# Side-chain swaps in a nanobody against a YCII-related domain-containing protein

Target, a YCII-related domain-containing protein (possibly one domain of it): MFVITLRFADKTKAPQFMDGHNAWIKRGFDDGVFLLVGSLQPNAGGAILAHNASPEEIEVRVQEDPFVAEGVVDAEILVSSPGRTDERFDFLKA

Starting nanobody: QLQLVETGGGLVKPGGSLRLSCVVSGFYLRSFEMAWVRQAPGKELEWVSSIKASKGTIYYEDSVKGRFTISTDNAKNTLYLQMSSLKPEDTAVYYCARKSLFPRPDPLENWHWGQGTQVTVSS

Predicted complex (target, then binder):
């Protein structure tokens, strides 16, 4: 499982690349890789929970985000081995 | 595939100049922190210079300020280190590096590394 943070580096570019960023998010869900996408508060960027990918695959995917490629955000990827989960997330332990 | 390939090293006399190049593939260079890091024989690694072109930020180690210039050509996805007024103490293997998206406790694992290019400054 991956915890991805997308912290704003140049927020002024965000409107220009927002449509491409949203399309990238949709592809992450459609491909079964993204589990959750949300905001970092206060207005600091985004956060993503992802799975079903190798570290190499997820790094390539994150680099394809227009926000990452154009310097709107700085990305970091944390690898987490699921230990304890709510019943609704037991599939992460498989 | 993420790749970093350094060229431009060699033997040069004191006072001379060299330009190191690092051609990268698999990412857009301007969006990531890039660095030149050197290791002299028997010494620990020394961060020489870094750049994040999207933010316009540049760092130089004190011993190279005014002599070395880091730059990028984003169209060619190439990082450069222009070295001038070279001294024998600049003799080292010079590595091109990109900050990893996967932070690790070991600082060396926080970077993707090239293979290095040898710079030798000798009479």
């Amino acid at each position: 499982m991956f915890v991805i943070t997308l912290r704003f580096a140049d927020k002024t570019k965000a409107p220009q690349f927002m449509d491409g960023h949203n399309a990238w998010i949709k592809r992450g869900f459609d491909d079964g890789v993204f589990l959750l996408v949300g905001s970092l508060q206060p207005n600091a960027g985004g956060a993503i929970l992802a799975h079903n990918a190798s570290p190499e695959e997820i790094e390539v995917r994150v680099q394809e985000d227009p926000f990452v490629a154009e310097g709107v955000v700085d990305a970091e990827i944390l690898v987490s081995s699921p230990g304890r989960t709510d019943e609704r997330f037991d599939f992460l332990k498989a | 595939q993420l790749q970093l390939v350094e060229t431009g090293g060699g033997l040069v006399k004191p006072g001379g100049s060299l330009r190191l190049s690092c051609v990268v593939s698999g990412f857009y260079l301007r969006s990531f922190e890039m660095a030149w890091v050197r290791q002299a024989p028997g010494k620990e690694l020394e961060w020489v210079s870094s750049i994040k072109a999207s933010k316009g930020t540049i760092y130089y180690e004190d011993s190279v300020k005014g002599r070395f210039t880091i730059s990028t050509d984003n169209a060619k996805n190439t990082l450069y280190l222009q070295m001038s007024s070279l001294k024998p103490e600049d003799t080292a293997v010079y590595y091109c590096a990109r900050k990893s998206l996967f932070p690790r406790p070991d600082p060396l694992e926080n970077w993707h590394w090239g293979q290095g290019t040898q710079v030798t400054v000798s009479s």

The site on the target spans helical residues (Lys13, Pro55, Glu59, Val62, Gln63 and Val68 to Glu70), a strand from Asp74 to Val79, and the loop residues Ala9 and Gly71. Numbering is sequential along each chain and follows no antibody scheme. All structures here are predicted, and every binding outcome is computed from them rather than measured.

Each round makes one or two swaps in the running best, initially the starting nanobody, and compares the variant with it. Swapped residues always belong to the binder, whose binding loops are CDR1, CDR2 and CDR3.

## Round 1

What follows from glycine in place of Ser31 in CDR1, together with histidine in place of Phe102 in CDR3? The starting nanobody has no reliable pose on the target, so neither old residue has assignable contacts.

Prediction: The pair is predicted to be deleterious and is dropped. The pose remains uncertain, and the effect cannot be divided between the swaps.

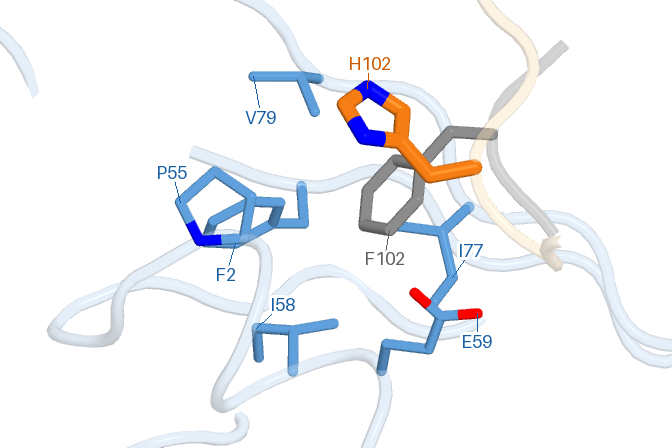
Histidine (orange) in place of Phe102 (gray), with target residues in blue, including Phe2, Pro55, Glu59 and Ile77. The close-ups each come from a single predicted structure, whose polar contacts are dashed; the text follows the consensus of the predictions, so the two can differ.

## Round 2

How does the binder fare with only methionine in place of Ser31, whose partners are undefined?

Prediction: It is less likely to bind, by the model, so serine stays. Methionine is longer and more hydrophobic, but no trustworthy pose shows whether either property is responsible.

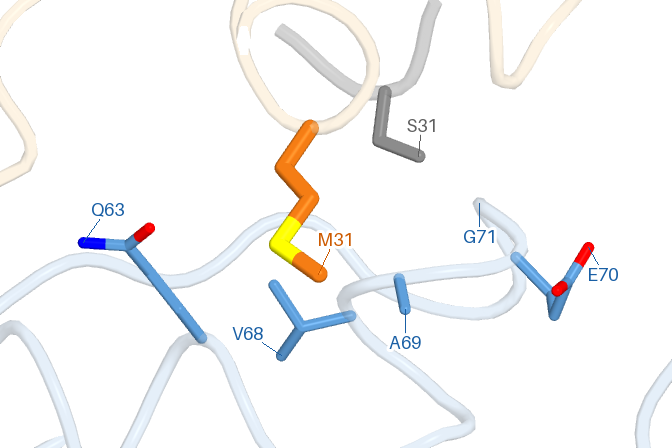
Methionine in place of Ser31, with target Gln63 and Val68 to Gly71.

## Round 3

Lys52 in CDR2 has no established contacts. What is the effect of tyrosine in place of Lys52, exchanging a positive charge for an aromatic ring?

Prediction: The swap is predicted to be neutral, and lysine stays. The tyrosine only grazes target Asp74, perhaps too lightly to add anything.

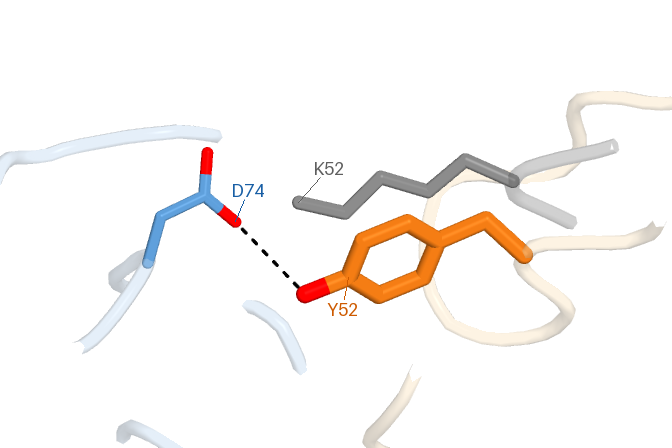
Tyrosine in place of Lys52, with target Asp74.

## Round 4

What happens with tyrosine in place of both Phe102 and His112, CDR3 residues that cannot be placed reliably against the target?

Prediction: Predicted affinity decreases, and neither swap is kept. Each introduces a ring hydroxyl, but the variant has no dependable contacts to explain the decline.

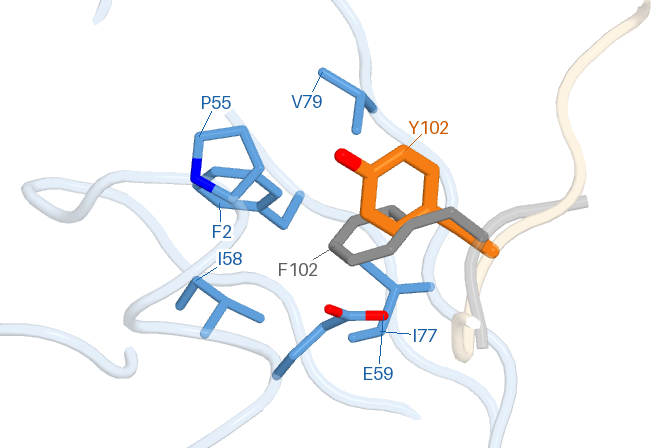
Tyrosine in place of Phe102, with target Phe2, Pro55, Ile58, Glu59, Ile77 and Val79.

## Round 5

Ser100 and His112 in CDR3 lack defined partners. What comes of lysine in place of Ser100 and tyrosine in place of His112?

Prediction: The combination is expected to hurt and is set aside, its pose unresolved. Tyr112 also appears in round 4, but is never tested alone and so cannot take the blame.

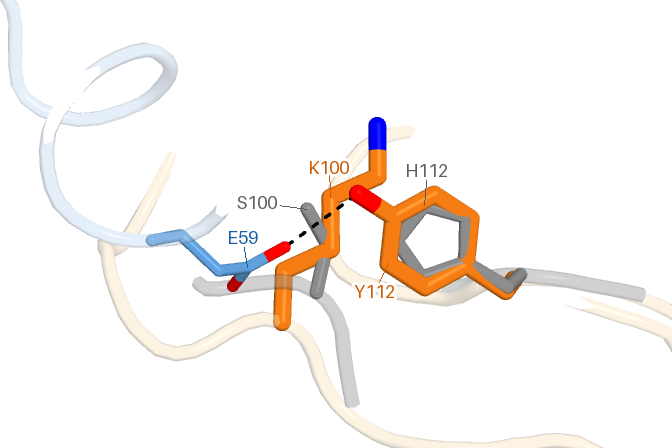
Lysine in place of Ser100 and tyrosine in place of His112, with target Glu59 and the old binder overlaid on the new pose.

## Round 6

How does serine in place of Leu101, another CDR3 residue with undetermined contacts, affect the design?

Prediction: The swap is predicted to be deleterious, so leucine stays. Loss of hydrophobic surface is a plausible cause, although there is no firm pose to confirm it.

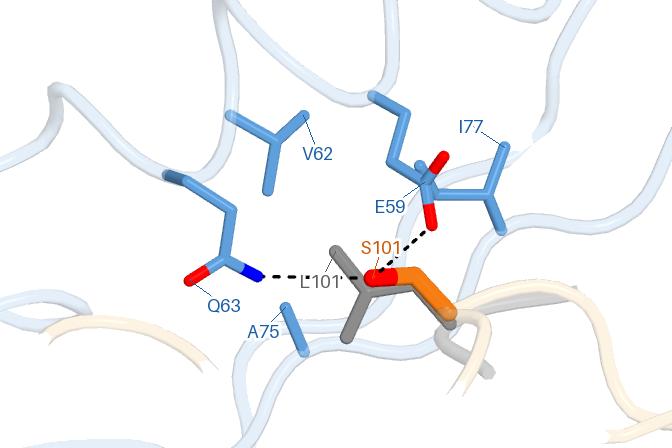
Serine in place of Leu101, with target Glu59, Val62, Gln63, Ala75 and Ile77.

## Round 7

Phe27 in CDR1 has no assigned partner. What does a larger ring system, tryptophan in place of Phe27, do?

Prediction: Predicted affinity is about the same, and the running best stands. Tryptophan rests against target Gln63, a reminder that a contact need not bring an advantage.

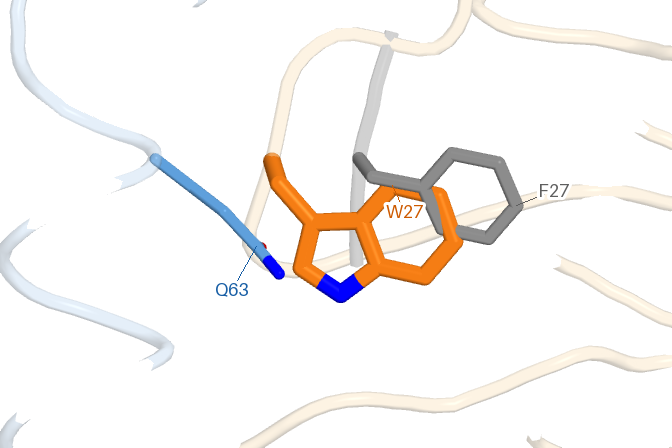
Tryptophan in place of Phe27, with target Gln63.

## Round 8

What is expected of tyrosine in place of Ser54, a small CDR2 residue whose position relative to the target is unsettled?

Prediction: The variant is less likely to bind, by the model, and serine is retained. Its placement is too uncertain to suggest a structural reason.

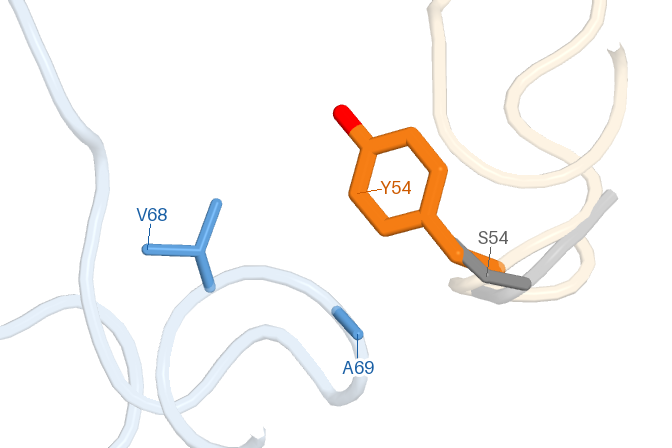
Tyrosine in place of Ser54, with target Val68 and Ala69 and the old binder superposed on the new pose.

## Round 9

With their contacts still undefined, neighbouring CDR3 residues change together: arginine in place of Ser100 and glutamine in place of Leu101. What results?

Prediction: The pair is expected to hurt and is discarded, with no convincing pose. As in round 6, a polar residue replaces leucine, but the arginine could also contribute.

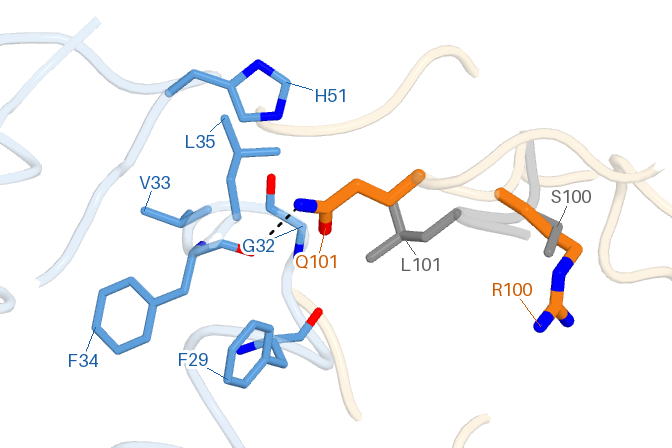
Arginine in place of Ser100 and glutamine in place of Leu101, with target Phe29, Gly32 to Leu35 and His51, and the old binder overlaid on the new pose.

## Round 10

Arg30 in CDR1 has no dependable contacts. How does tyrosine in place of Arg30 compare?

Prediction: The modelled interface improves, and this variant becomes the running best. Tyr30 hydrogen-bonds to target Lys13 and lies against target Glu70. Tyrosine probably suits this spot because it offers a ring for packing and a hydroxyl for bonding, without bringing a positive charge near the lysine.

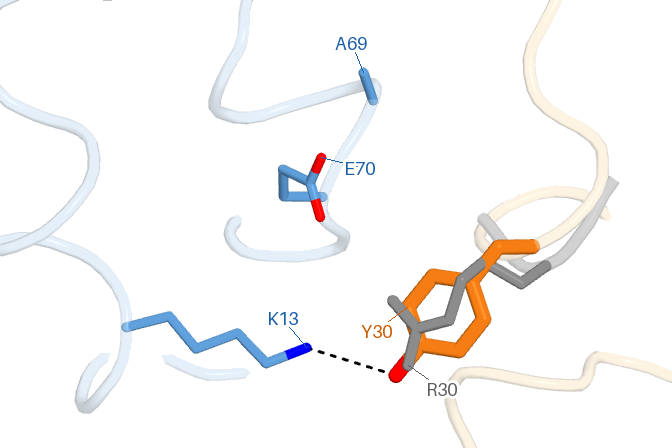
Tyrosine in place of Arg30, with target Lys13, Ala69 and Glu70.

## Round 11

In the running best, binder Phe102 touches target Phe2, Pro55, Ile58, Glu59, Ile77 and Val79. What happens with isoleucine in place of Phe102?

Prediction: Predicted affinity increases, and Ile102 is carried forward alongside Tyr30. It touches only target Pro55 and Ile77, so the extent of contact does not explain the gain. Isoleucine branches at its beta carbon and favors an extended backbone, which may help CDR3 lie along the target strand.

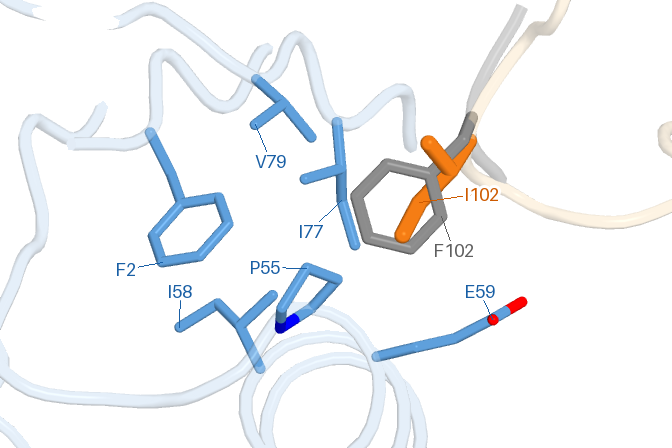
Isoleucine in place of Phe102, with target Phe2, Pro55, Ile58, Glu59, Ile77 and Val79.

## Round 12

Binder Tyr30 engages target Lys13 and Glu70. Binder Leu101 nestles among target Glu59, Val62, Ala75 and Ile77, its backbone hydrogen-bonding to Glu59 and to the backbone of Ile77. What follows from phenylalanine in place of both Tyr30 and Leu101?

Prediction: The modelled interface deteriorates sharply, and both swaps are rejected. Phe30 still meets target Glu70 but has no hydroxyl for Lys13. Phe101 keeps leucine's contacts and also reaches target Gln63 and Val68, while binder Tyr28 loses its packing against target Ala69. The missing hydrogen bond, crowding at position 101, or both could be responsible.

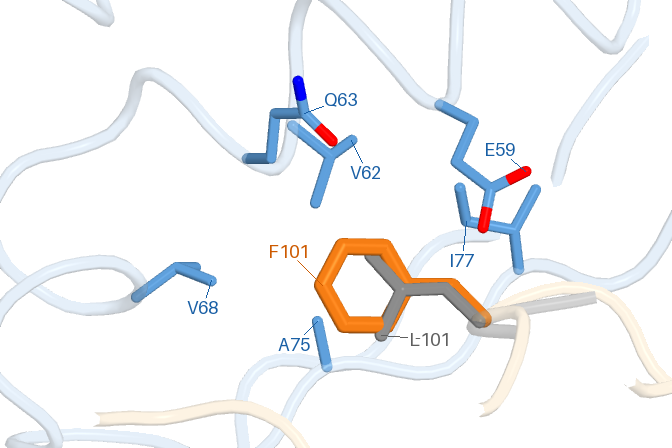
Phenylalanine in place of Leu101, with target Glu59, Val62, Gln63, Val68, Ala75 and Ile77.

## Round 13

Binder Ile102 sits against target Pro55 and Ile77. What is the effect of its isomer, leucine, in place of Ile102?

Prediction: The swap is predicted to be strongly deleterious, so isoleucine stays. Leucine keeps those partners and adds target Glu59, and binder Arg104 gains a salt bridge to target Glu56. However, binder Pro103 loses contact with target Glu76 and Leu78. Moving the branch point may shift the loop away from the strand, at a cost the new contacts do not repay.

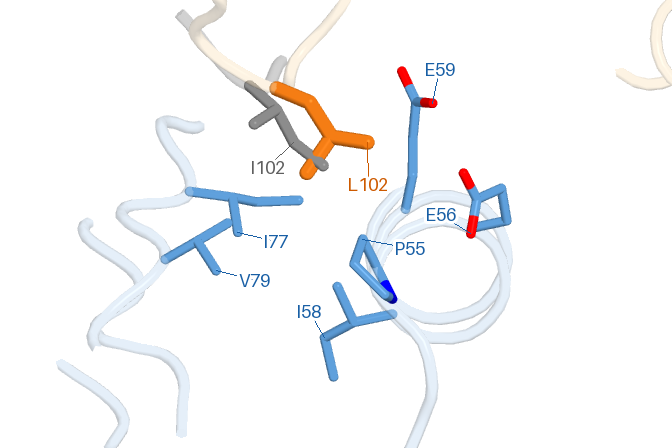
Leucine in place of Ile102, with target residues including Pro55, Glu56, Glu59 and Ile77.

## Round 14

Binder Tyr30 hydrogen-bonds to target Lys13 and leans on Glu70. How does a smaller polar ring, histidine in place of Tyr30, fare?

Prediction: Predicted affinity decreases, and tyrosine is kept. His30 makes no persistent target contact, and binder His112 stops packing against target Glu59. Histidine may be too short to reach tyrosine's partners.

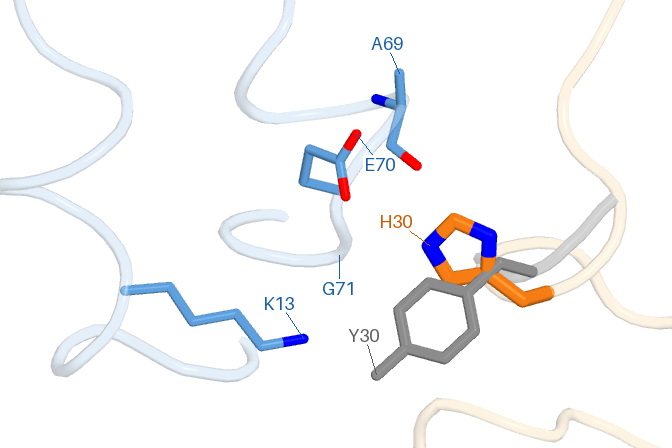
Histidine in place of Tyr30, with target Lys13, Ala69, Glu70 and Gly71.

## Round 15

Binder Leu101 fits among target Glu59, Val62, Ala75 and Ile77. What happens with asparagine in place of Leu101, a polar side chain of similar shape?

Prediction: The variant is far less likely to bind, by the model, and is dropped. The backbone bonds and the packing with target Ile77 survive, and asparagine adds a hydrogen bond to the backbone of target Ala75. Packing against target Glu59, Val62 and Ala75 disappears. The new bond probably cannot offset burying an amide in a largely hydrophobic patch, consistent with serine's result in round 6.

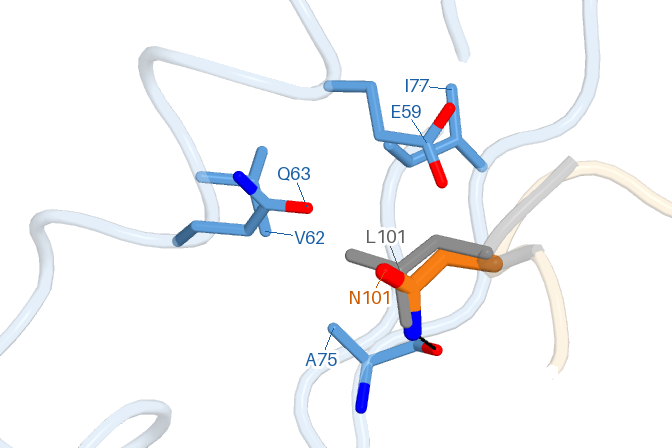
Asparagine in place of Leu101, with target Glu59, Val62, Gln63, Ala75 and Ile77.

## Round 16

Gly26 in CDR1 hydrogen-bonds through its backbone to target Gln63. What does glutamate in place of Gly26 do?

Prediction: The swap is predicted to be neutral, and glycine remains. The backbone bond persists, while binder Tyr28 loses its packing against target Ala69. The acidic side chain finds no partner, which may be why it matters little.

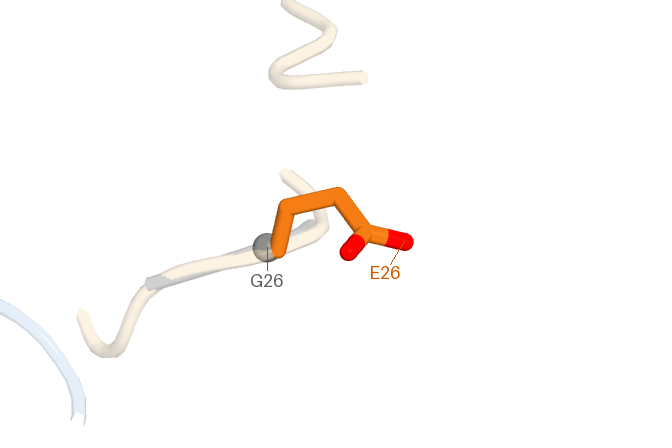
Glutamate in place of Gly26, with no target residue near enough to draw.

## Round 17

What about a hydrophobic side chain, leucine in place of Gly26, at the same backbone contact with target Gln63?

Prediction: Predicted affinity is essentially unchanged, and the running best stands. Again the bond survives and the side chain adds no contact, suggesting that this position works through its backbone.

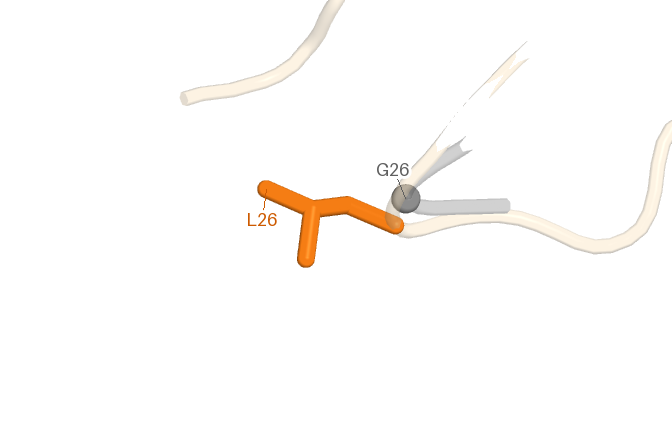
Leucine in place of Gly26, with no target residue within drawing range.

## Round 18

Binder Ser31 hydrogen-bonds to the backbone of target Val68 and Ala69, and binder Pro103 rests on target Glu76 and Leu78. What comes of alanine in place of Ser31 and valine in place of Pro103?

Prediction: The pair is predicted to be beneficial, and both swaps enter the running best. Ala31 trades serine's bonds for packing against target Ala69. Val103 keeps proline's partners and adds a backbone-to-backbone hydrogen bond with target Ile77. Binder Ile102 now touches target Glu59, while binder Tyr28 eases off target Ala69. Valine has the backbone NH that proline lacks and may extend the pairing with the strand, though neither swap is tested alone.

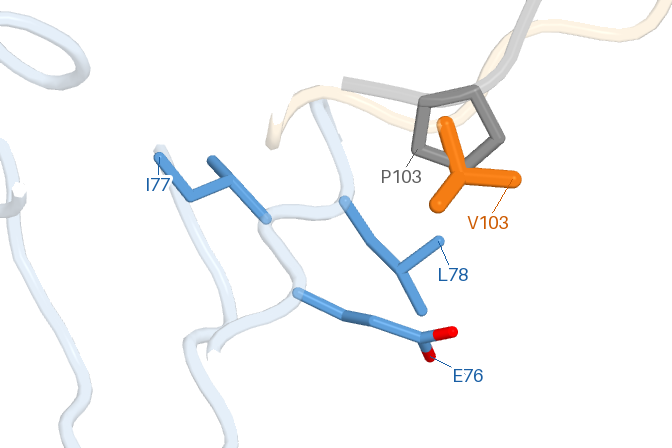
Valine in place of Pro103, with target Glu76, Ile77 and Leu78.

## Round 19

In CDR1, Tyr28 only brushes target Ala69, while Ala31 sits against it. What is the result of lysine in place of Tyr28 and glycine in place of Ala31?

Prediction: The variant is about as likely to bind, by the model, and is not adopted. Lys28 forms a salt bridge with target Glu70, and Gly31 bonds backbone to backbone with target Ala69. Binder Phe32 and Arg98 gain packing against target Val68 and Gln63, respectively. Added flexibility and the cost of stripping water from charges may cancel these gains.

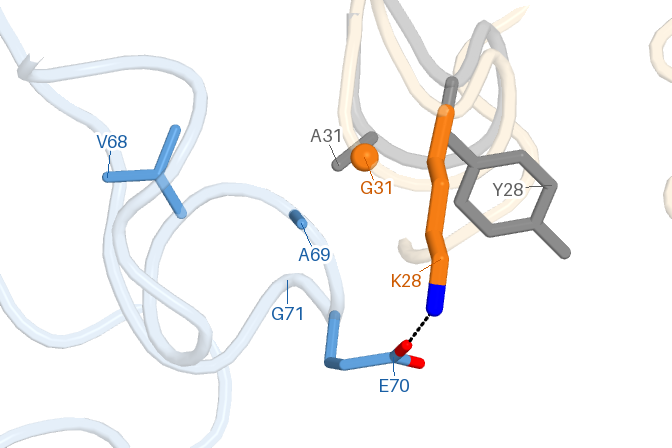
Lysine in place of Tyr28 and glycine in place of Ala31, with target Val68 to Gly71.

## The overall best

The best design comes from round 18 and carries tyrosine in place of Arg30, alanine in place of Ser31, isoleucine in place of Phe102 and valine in place of Pro103. By the model, it is far more likely to bind than the start, and its interface is predicted with confidence.

Final nanobody: QLQLVETGGGLVKPGGSLRLSCVVSGFYLYAFEMAWVRQAPGKELEWVSSIKASKGTIYYEDSVKGRFTISTDNAKNTLYLQMSSLKPEDTAVYYCARKSLIVRPDPLENWHWGQGTQVTVSS

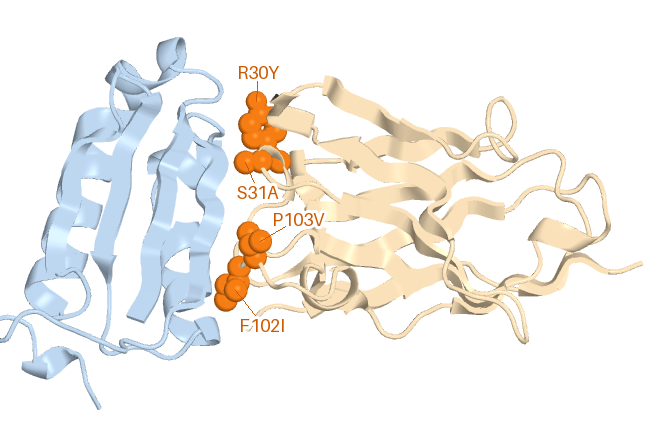
The whole final complex, with the target pale blue, the binder pale orange and the side chains that differ from the start as orange spheres.

## What this target wants from a binder

The predictions favor a hydrophobic CDR3 segment that pairs with the target strand, with the backbones of binder positions 101 and 103 bonded to target Ile77. Leucine suits position 101, between helix and strand, and isoleucine is preferred to phenylalanine or leucine at 102. Valine at 103 is favored together with alanine at 31. At position 30 in CDR1, the preference is for tyrosine, which reaches both Lys13 and Glu70 of the target.

Polar contacts surround this core in the model. Binder Lys52 and Lys55 form salt bridges with target Asp74, while binder Arg98, Ser100 and His112 converge on target Glu59, although no round shows these to be essential. Target Gln63 meets binder Phe32, Arg98 and the backbone of position 26, where both tested side chains are tolerated.

The predictions argue against polar residues at binder position 101, leucine at 102, histidine at 30, methionine at 31, tyrosine at 54, and phenylalanine at 30 and 101 together. They also caution against choosing a swap just because it adds contacts, especially when it disturbs the packing along the target strand.